# Reading a nanobody interface against a DUF3224 protein

The target was a DUF3224 domain-containing protein from Pseudoalteromonas, possibly a single domain of it, and the binder was a nanobody (VHH). All structures and binding outcomes here were computed by a prediction model, not measured.

Target sequence: MKWQGEFQITDWQEQTRESNVVLAGGKLTTAVVKHVYQGDIIGSGELQYSMAYDAEGSAHFSGIELIQMELGAQTHILVLSHKGKFSQGVAGSEFEVVACEPTHSILGAHGTFTSGEGGTAKYCLEKRS

Starting design: QVQLVESGGGSVQAGGSLRLSCAASGVTGNLFEMGWFRQAPGKQREFVAAIIGIGGPAYYADSVKGRFTITRDNAKNTMYLQMDSLKPEDTAVYYCNARVGTGSYTSEDYWGQGTQVTVSS

Modelled complex:
Amino acid sequence: MKWQGEFQITDWQEQTRESNVVLAGGKLTTAVVKHVYQGDIIGSGELQYSMAYDAEGSAHFSGIELIQMELGAQTHILVLSHKGKFSQGVAGSEFEVVACEPTHSILGAHGTFTSGEGGTAKYCLEKRS
Amino acid sequence: QVQLVESGGGSVQAGGSLRLSCAASGVTGNLFEMGWFRQAPGKQREFVAAIIGIGGPAYYADSVKGRFTITRDNAKNTMYLQMDSLKPEDTAVYYCNARVGTGSYTSEDYWGQGTQVTVSS
Repeated sequence: MKWQGEFQITDWQEQTRESNVVLAGGKLTTAVVKHVYQGDIIGSGELQYSMAYDAEGSAHFSGIELIQMELGAQTHILVLSHKGKFSQGVAGSEFEVVACEPTHSILGAHGTFTSGEGGTAKYCLEKRS
Repeated sequence: QVQLVESGGGSVQAGGSLRLSCAASGVTGNLFEMGWFRQAPGKQREFVAAIIGIGGPAYYADSVKGRFTITRDNAKNTMYLQMDSLKPEDTAVYYCNARVGTGSYTSEDYWGQGTQVTVSS
């Protein structure tokens, strides 16, 4: 089973995280990012990142996303666990659907997204039984 | 209302450099993304570069990677585009773009009036 499409970033609120650790030109942040999904997933998502930037502006991040997936008259709440990085002008994430309520066959799917232009990204999820 | 003012355009010989600025004012929402687009005569407007958030993942069109660098001063709501190794095909009107979140799943786009960049051979 496979799900694919795009999302658009519609909000990004980010704050520097205070730390007693001295970082050589880098920084730690937290971000709340909102997505609008199109394609095989239709709905909206809110992702909470922890971000670690190096001095060059590349970053490692991890976070939890809540997606409200609309399927006809029914909404499924998906929880995605993300791990990703931003490097060389491209953000990418690997993630898993770790919860889904009400349950749906997408639960346990693994996926990726890769950033495009203007705050867009392409996603693909797969599940092997 | 949000206003974007570009500056720093001009004429330069091929291989030269220019630095564009875009200052945003009147922002009442979350200005979460700033970017540059360009339009050459007789062509469609094309994406150049964008920067998101305060830590700023930066995205570039393939045609400018390695030559252009986008940065943002969050305290001033001002974005900069450093353009190095300029080529005649970089000749265009450069437009600043800003996206402002509404605190929901919608955002608003704002555009500057544009600044001319001319690169002679």

Residues are numbered sequentially along each chain, not by an antibody scheme.

The starting design sat mainly against the target's strands. In CDR1, Asn30 hydrogen-bonded to target Asp11 and the Trp12 backbone, while Phe32 covered target Ile9 through Trp12. CDR2 reached target Trp12, Glu14, Tyr53 and Phe86. In CDR3, Arg99 bonded to the backbone of target Ile9 and Gly118, and Tyr105 lay against target Lys34, Val36 and Ser44. Framework Phe47 touched target Glu117.

Each mutant was compared with its parent, the best design up to that point.

## 1. F32V/G55Y

Under F32V/G55Y, the predicted affinity fell sharply. In the parent, Phe32 covered target Ile9 through Trp12, and the Gly55 backbone in CDR2 bonded to target Glu14. The mutant could not be placed reliably. Valine may have left a gap, or tyrosine may have crowded the loop, but the pair did not separate these possibilities.

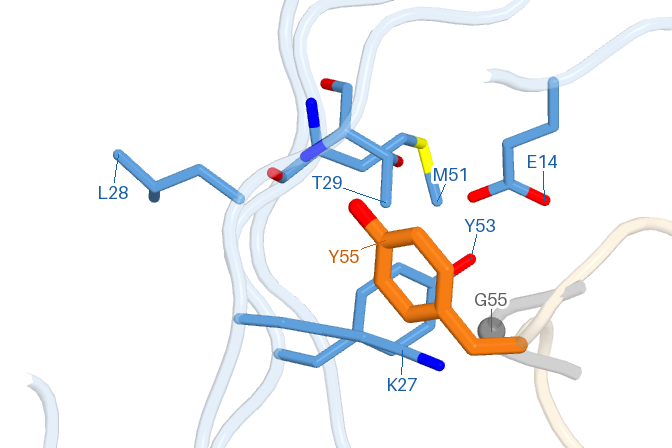
G55Y laid onto the parent's pose near target Glu14, Lys27 and Tyr53, with the old residue gray, the new one orange and target residues blue. Here and below, any dashes link polar atoms that lie close in one sampled model; the text goes by what most predictions agree on, which may be fewer bonds.

## 2. S104R/Y105W

With S104R/Y105W, the binder was predicted to hold the target less firmly. In CDR3, Ser104 had only brushed target Thr10 and Lys34, while Tyr105 rested on target Lys34, Val36 and Ser44. No trustworthy pose emerged. Positive charge near the lysine or a bulkier ring could each have interfered.

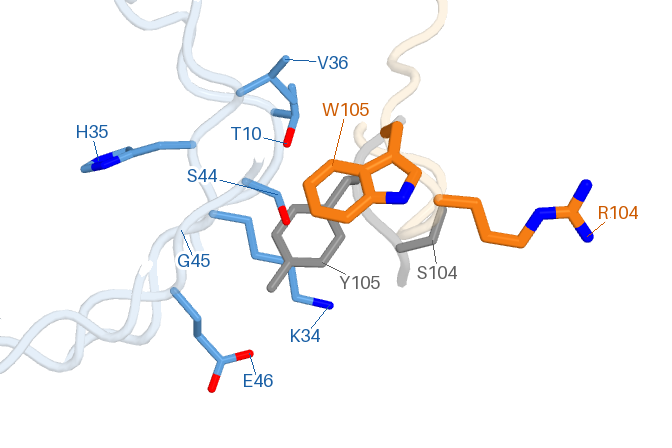
S104R/Y105W laid onto the parent's pose near target Thr10, Lys34, Val36 and Ser44.

## 3. I54L

The model indicated that I54L left the interface about as strong as before. Leucine kept this CDR2 position's backbone hydrogen bonds to target Glu14 and Lys27 and still leaned on Glu14, though no longer on Gln15. Backbone bonding probably depended little on how the side chain branched. The parent was retained.

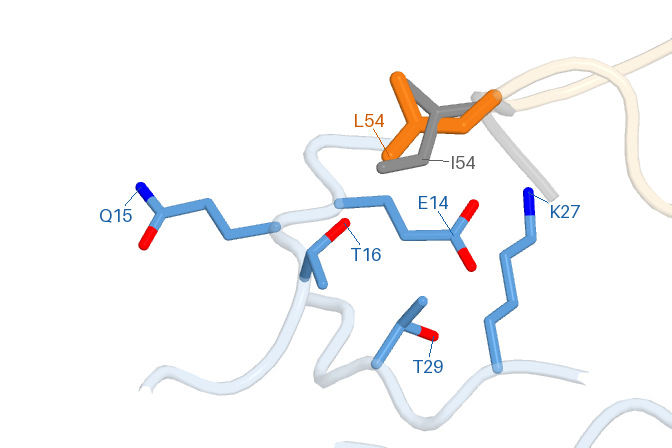
I54L beside target Glu14, Gln15 and Lys27.

## 4. G55S/A58H

Once G55S/A58H was introduced, the predicted interaction persisted essentially unaltered. Position 55 traded a backbone bond to target Glu14 for a hydrogen bond to target Lys27. His58, like the alanine before it, only grazed target Phe86 and Gly89. One polar contact may simply have replaced another, and neither edit was kept.

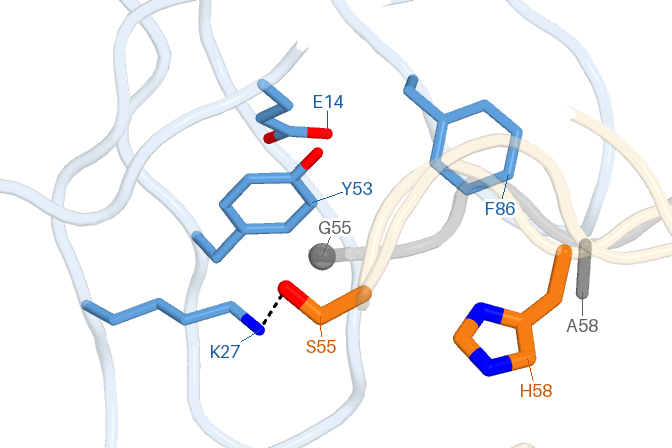
G55S/A58H near target Glu14, Lys27, Tyr53 and Phe86.

## 5. P57W/S107A

The model suggested that P57W/S107A greatly enhanced recognition of the target. Pro57 in CDR2 had touched target Trp12, Tyr53 and Phe86. Tryptophan kept those partners, reached target Tyr49, Met51, Phe61 and Ala91, and hydrogen-bonded to Tyr53. In CDR3, Ala107 met target Thr10 as serine had, while Arg99 lost its bond to the target's Gly118 backbone.

A broad ring with a hydrogen-bond donor suits such an aromatic, largely nonpolar pocket. That made Trp57 the likelier source of the gain, although neither edit was tested alone. This mutant became the parent.

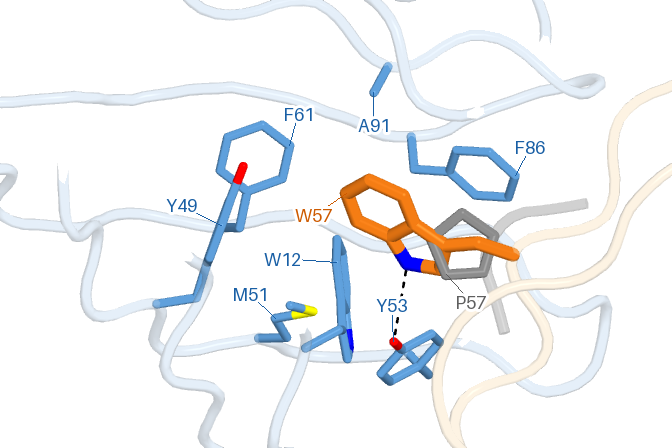
P57W among target Trp12, Tyr49, Met51, Tyr53, Phe61, Phe86 and Ala91.

## 6. F32M/R99P

Under F32M/R99P, the computed affinity dropped steeply, and the model found no dependable pose. The edits removed both the ring over target Ile9 through Trp12 and the arginine that bonded to the Ile9 backbone. Proline cannot donate a hydrogen bond and may also have distorted CDR3. Both mutants lacking Phe32 had fared very poorly, but each carried a second edit.

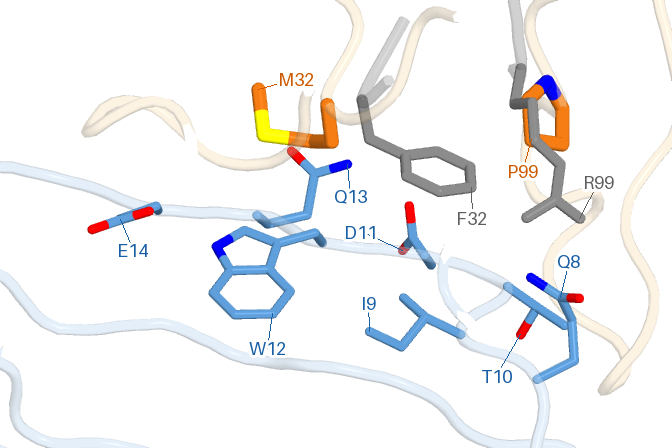
F32M/R99P beside the target strand from Gln8 to Glu14.

## 7. G53S

With G53S, the binder was expected to grip the target less firmly. Gly53 in CDR2 had lain at the edge of target Trp12 and Glu14, and serine skimmed only Trp12. Its neighbors also shifted: Ile52 left target Ile9, and Ile54 lost its backbone bond to target Glu14. The loop may have needed glycine's small size or backbone freedom.

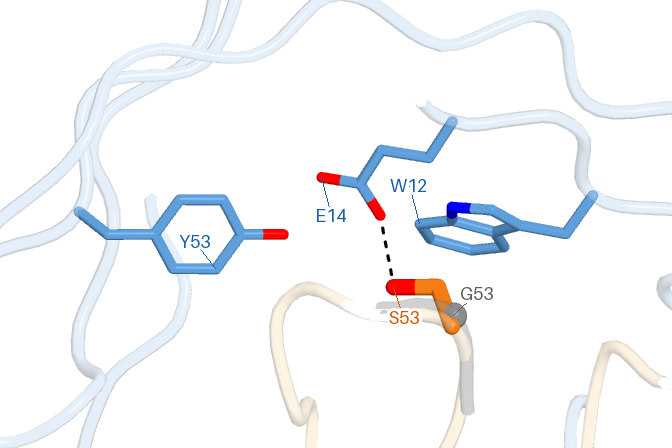
G53S near target Trp12, Glu14 and Tyr53.

## 8. I52V

According to the model, I52V weakened the interface. Ile52 in CDR2 had spanned target Ile9 and Trp12, whereas valine, one carbon smaller, reached only Trp12. The shorter side chain probably filled this nonpolar space less completely.

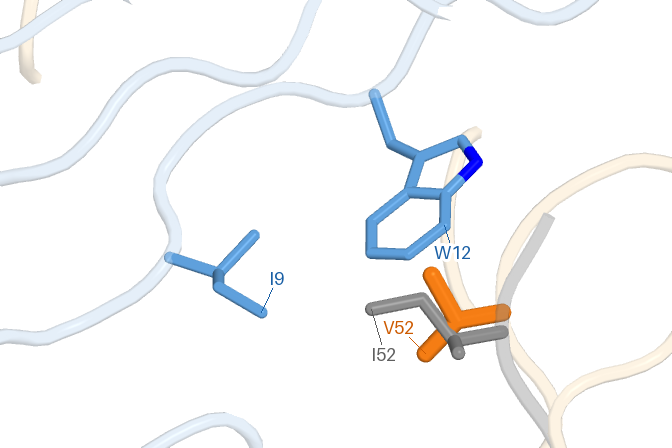
I52V beside target Ile9 and Trp12.

## 9. G101E

Once G101E was introduced, the predicted interaction weakened. Gly101 in CDR3 had made only slight contact with target Thr10 and Asp11. Glutamate pressed against Asp11, bringing negative charges together, and binder Gly103 lost its backbone bond to target Lys34. Repulsion likely outweighed the added contact.

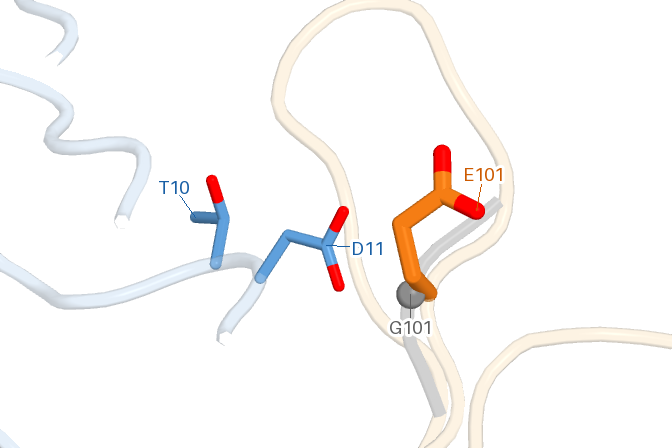
G101E next to target Thr10 and Asp11.

## 10. S104W

The model suggested that S104W hindered recognition of the target. Despite its size, tryptophan only brushed target Thr10 and Lys34, just as serine had. The ring found no new surface to cover, but the contacts did not explain the decline.

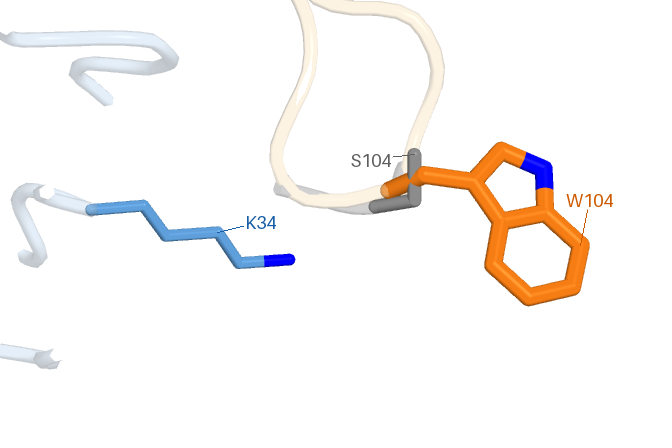
S104W near target Lys34.

## 11. T106N

Under T106N, the predicted affinity hardly moved. Both threonine and asparagine stayed at the fringe of target Thr10, so this CDR3 side chain probably contributed little. Neighboring Tyr105 picked up contact with target Val36 without evident benefit, and the parent stood.

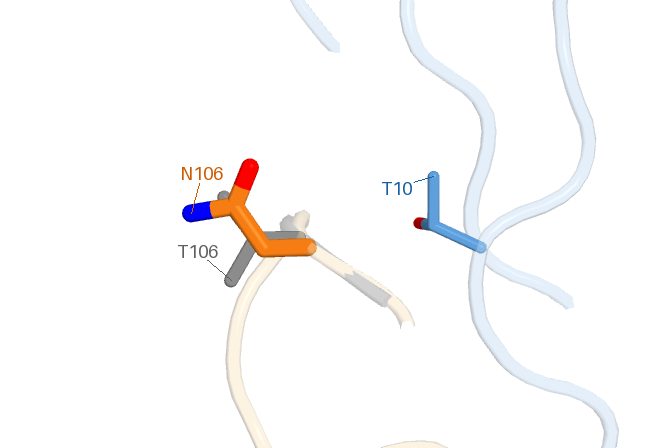
T106N near target Thr10.

## 12. Y59N

With Y59N, the binder was predicted to hold the target more firmly. In the parent, Tyr59 of CDR2 lay against target Glu117 and bonded to the Gly119 backbone. Asparagine instead touched target Gly89 and bonded to the Gly118 backbone. A short polar side chain may have fitted better against these glycine-containing loops, whose backbone is easy to reach.

Elsewhere, Tyr105 gained a backbone bond to target Thr10, Ile52 left target Ile9, and Ile54 lost its bond to target Glu14 and its contact with Gln15. Similar losses had accompanied the decline under G53S, a reminder that an outcome cannot be read from a single contact. Y59N was carried forward.

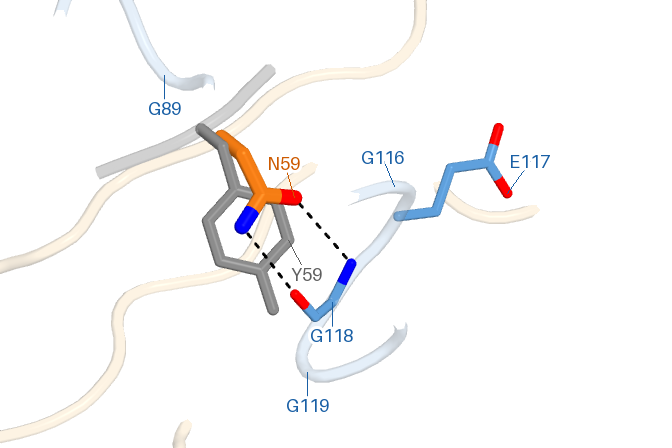
Y59N near target Gly89, Glu117, Gly118 and Gly119.

## 13. G53P/S104G

The model indicated that G53P/S104G loosened the interface. Pro53 lost glycine's light contact with target Trp12 and Glu14. Gly104 remained peripheral to target Thr10, Asp11 and Lys34, and Tyr105 lost its backbone bond to target Thr10. Stiffening CDR2 or making CDR3 more flexible could each have been responsible.

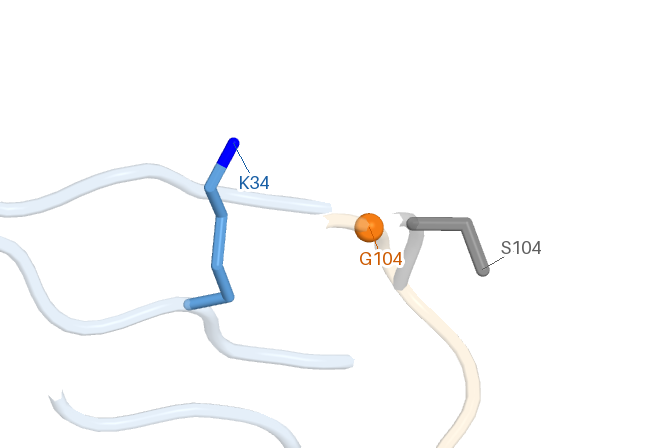
S104G near target Lys34.

## 14. A58Y

Once A58Y was introduced, the predicted interaction strengthened. Alanine had scarcely reached target Phe86 and Gly89, whereas tyrosine settled against both. Ile54 regained its backbone bond to target Glu14, while Asn59 gave up contact with target Gly89. Histidine, tried earlier alongside G55S, had not made this close contact, so tyrosine's larger, less polar ring may have mattered. This mutant became the parent.

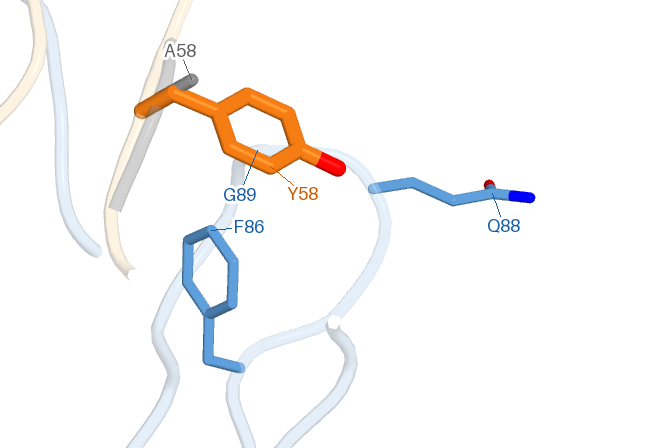
A58Y beside target Phe86, Gln88 and Gly89.

## 15. G103E

The model suggested that G103E had little effect on recognition. Glutamate might have paired with target Lys34, but it only grazed the lysine, and the backbone bond from Gly103 disappeared. Binder Thr102 and Ser104 formed backbone bonds to Lys34 instead, perhaps compensating, and Asn59 gained contact with target Gly118. The edit was not kept.

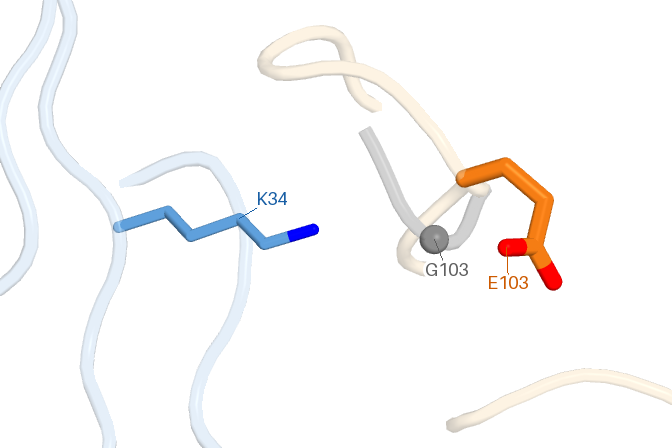
G103E near target Lys34.

## 16. G53M

Under G53M, the predicted affinity declined. Methionine made no lasting contact, where glycine had skimmed target Trp12 and Glu14. Binder Phe32, Ile54 and Asn59 lost contacts with target Ile9, Glu14 and Glu117, respectively. Tyr58 reached target Gln88, but binder Arg72 came near the like-charged target Lys27. As with serine and proline, replacing this glycine seemed to disturb the fit.

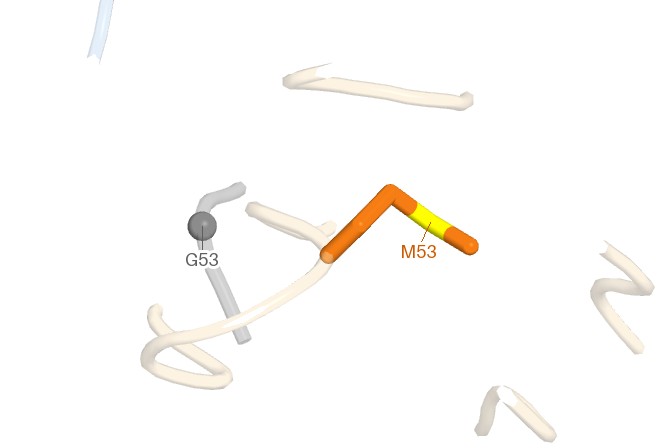
G53M, with the parent laid onto the new pose and no target residue close enough to be drawn.

## The final design

The best design combined P57W/S107A, Y59N and A58Y. It was predicted to bind far better than the starting design, with a confidently modelled interface.

Final sequence: QVQLVESGGGSVQAGGSLRLSCAASGVTGNLFEMGWFRQAPGKQREFVAAIIGIGGWYNYADSVKGRFTITRDNAKNTMYLQMDSLKPEDTAVYYCNARVGTGSYTAEDYWGQGTQVTVSS

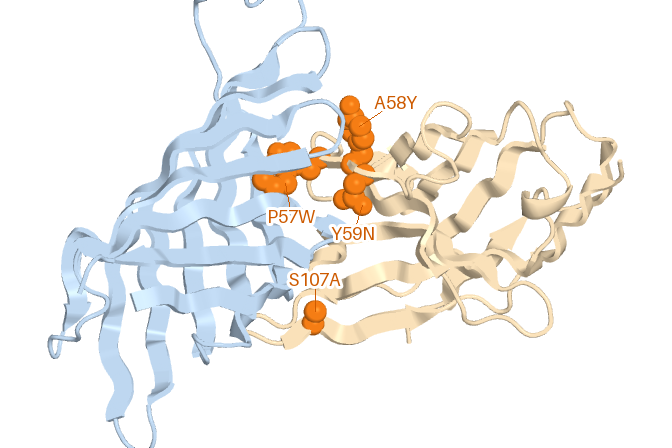
The whole final complex, with the target pale blue, the binder pale orange and side chains that differ from the start as orange spheres.

## What this target wants

The predictions favored a CDR2 with tryptophan at 57 in the pocket lined by target Trp12, Tyr53, Phe86 and their neighbors, although that edit arrived together with Ala107. Beside it, they favored tyrosine at 58 against target Phe86 and Gly89, and a short polar asparagine at 59 bonding to the target's Gly118 backbone. Isoleucine was preferred to valine at 52, and glycine to everything tried at 53.

Binder Asn30, Phe32 and Arg99 held the target stretch from Gln8 to Trp12, and Tyr105 covered target Lys34 and Ser44. These appeared worth preserving, though none was tested alone. Binder positions 54, 103 and 106 tolerated the substitutions tried. The predictions argued against negative charge at 101 beside target Asp11, tryptophan at 104, and any replacement of Gly53 that was tested.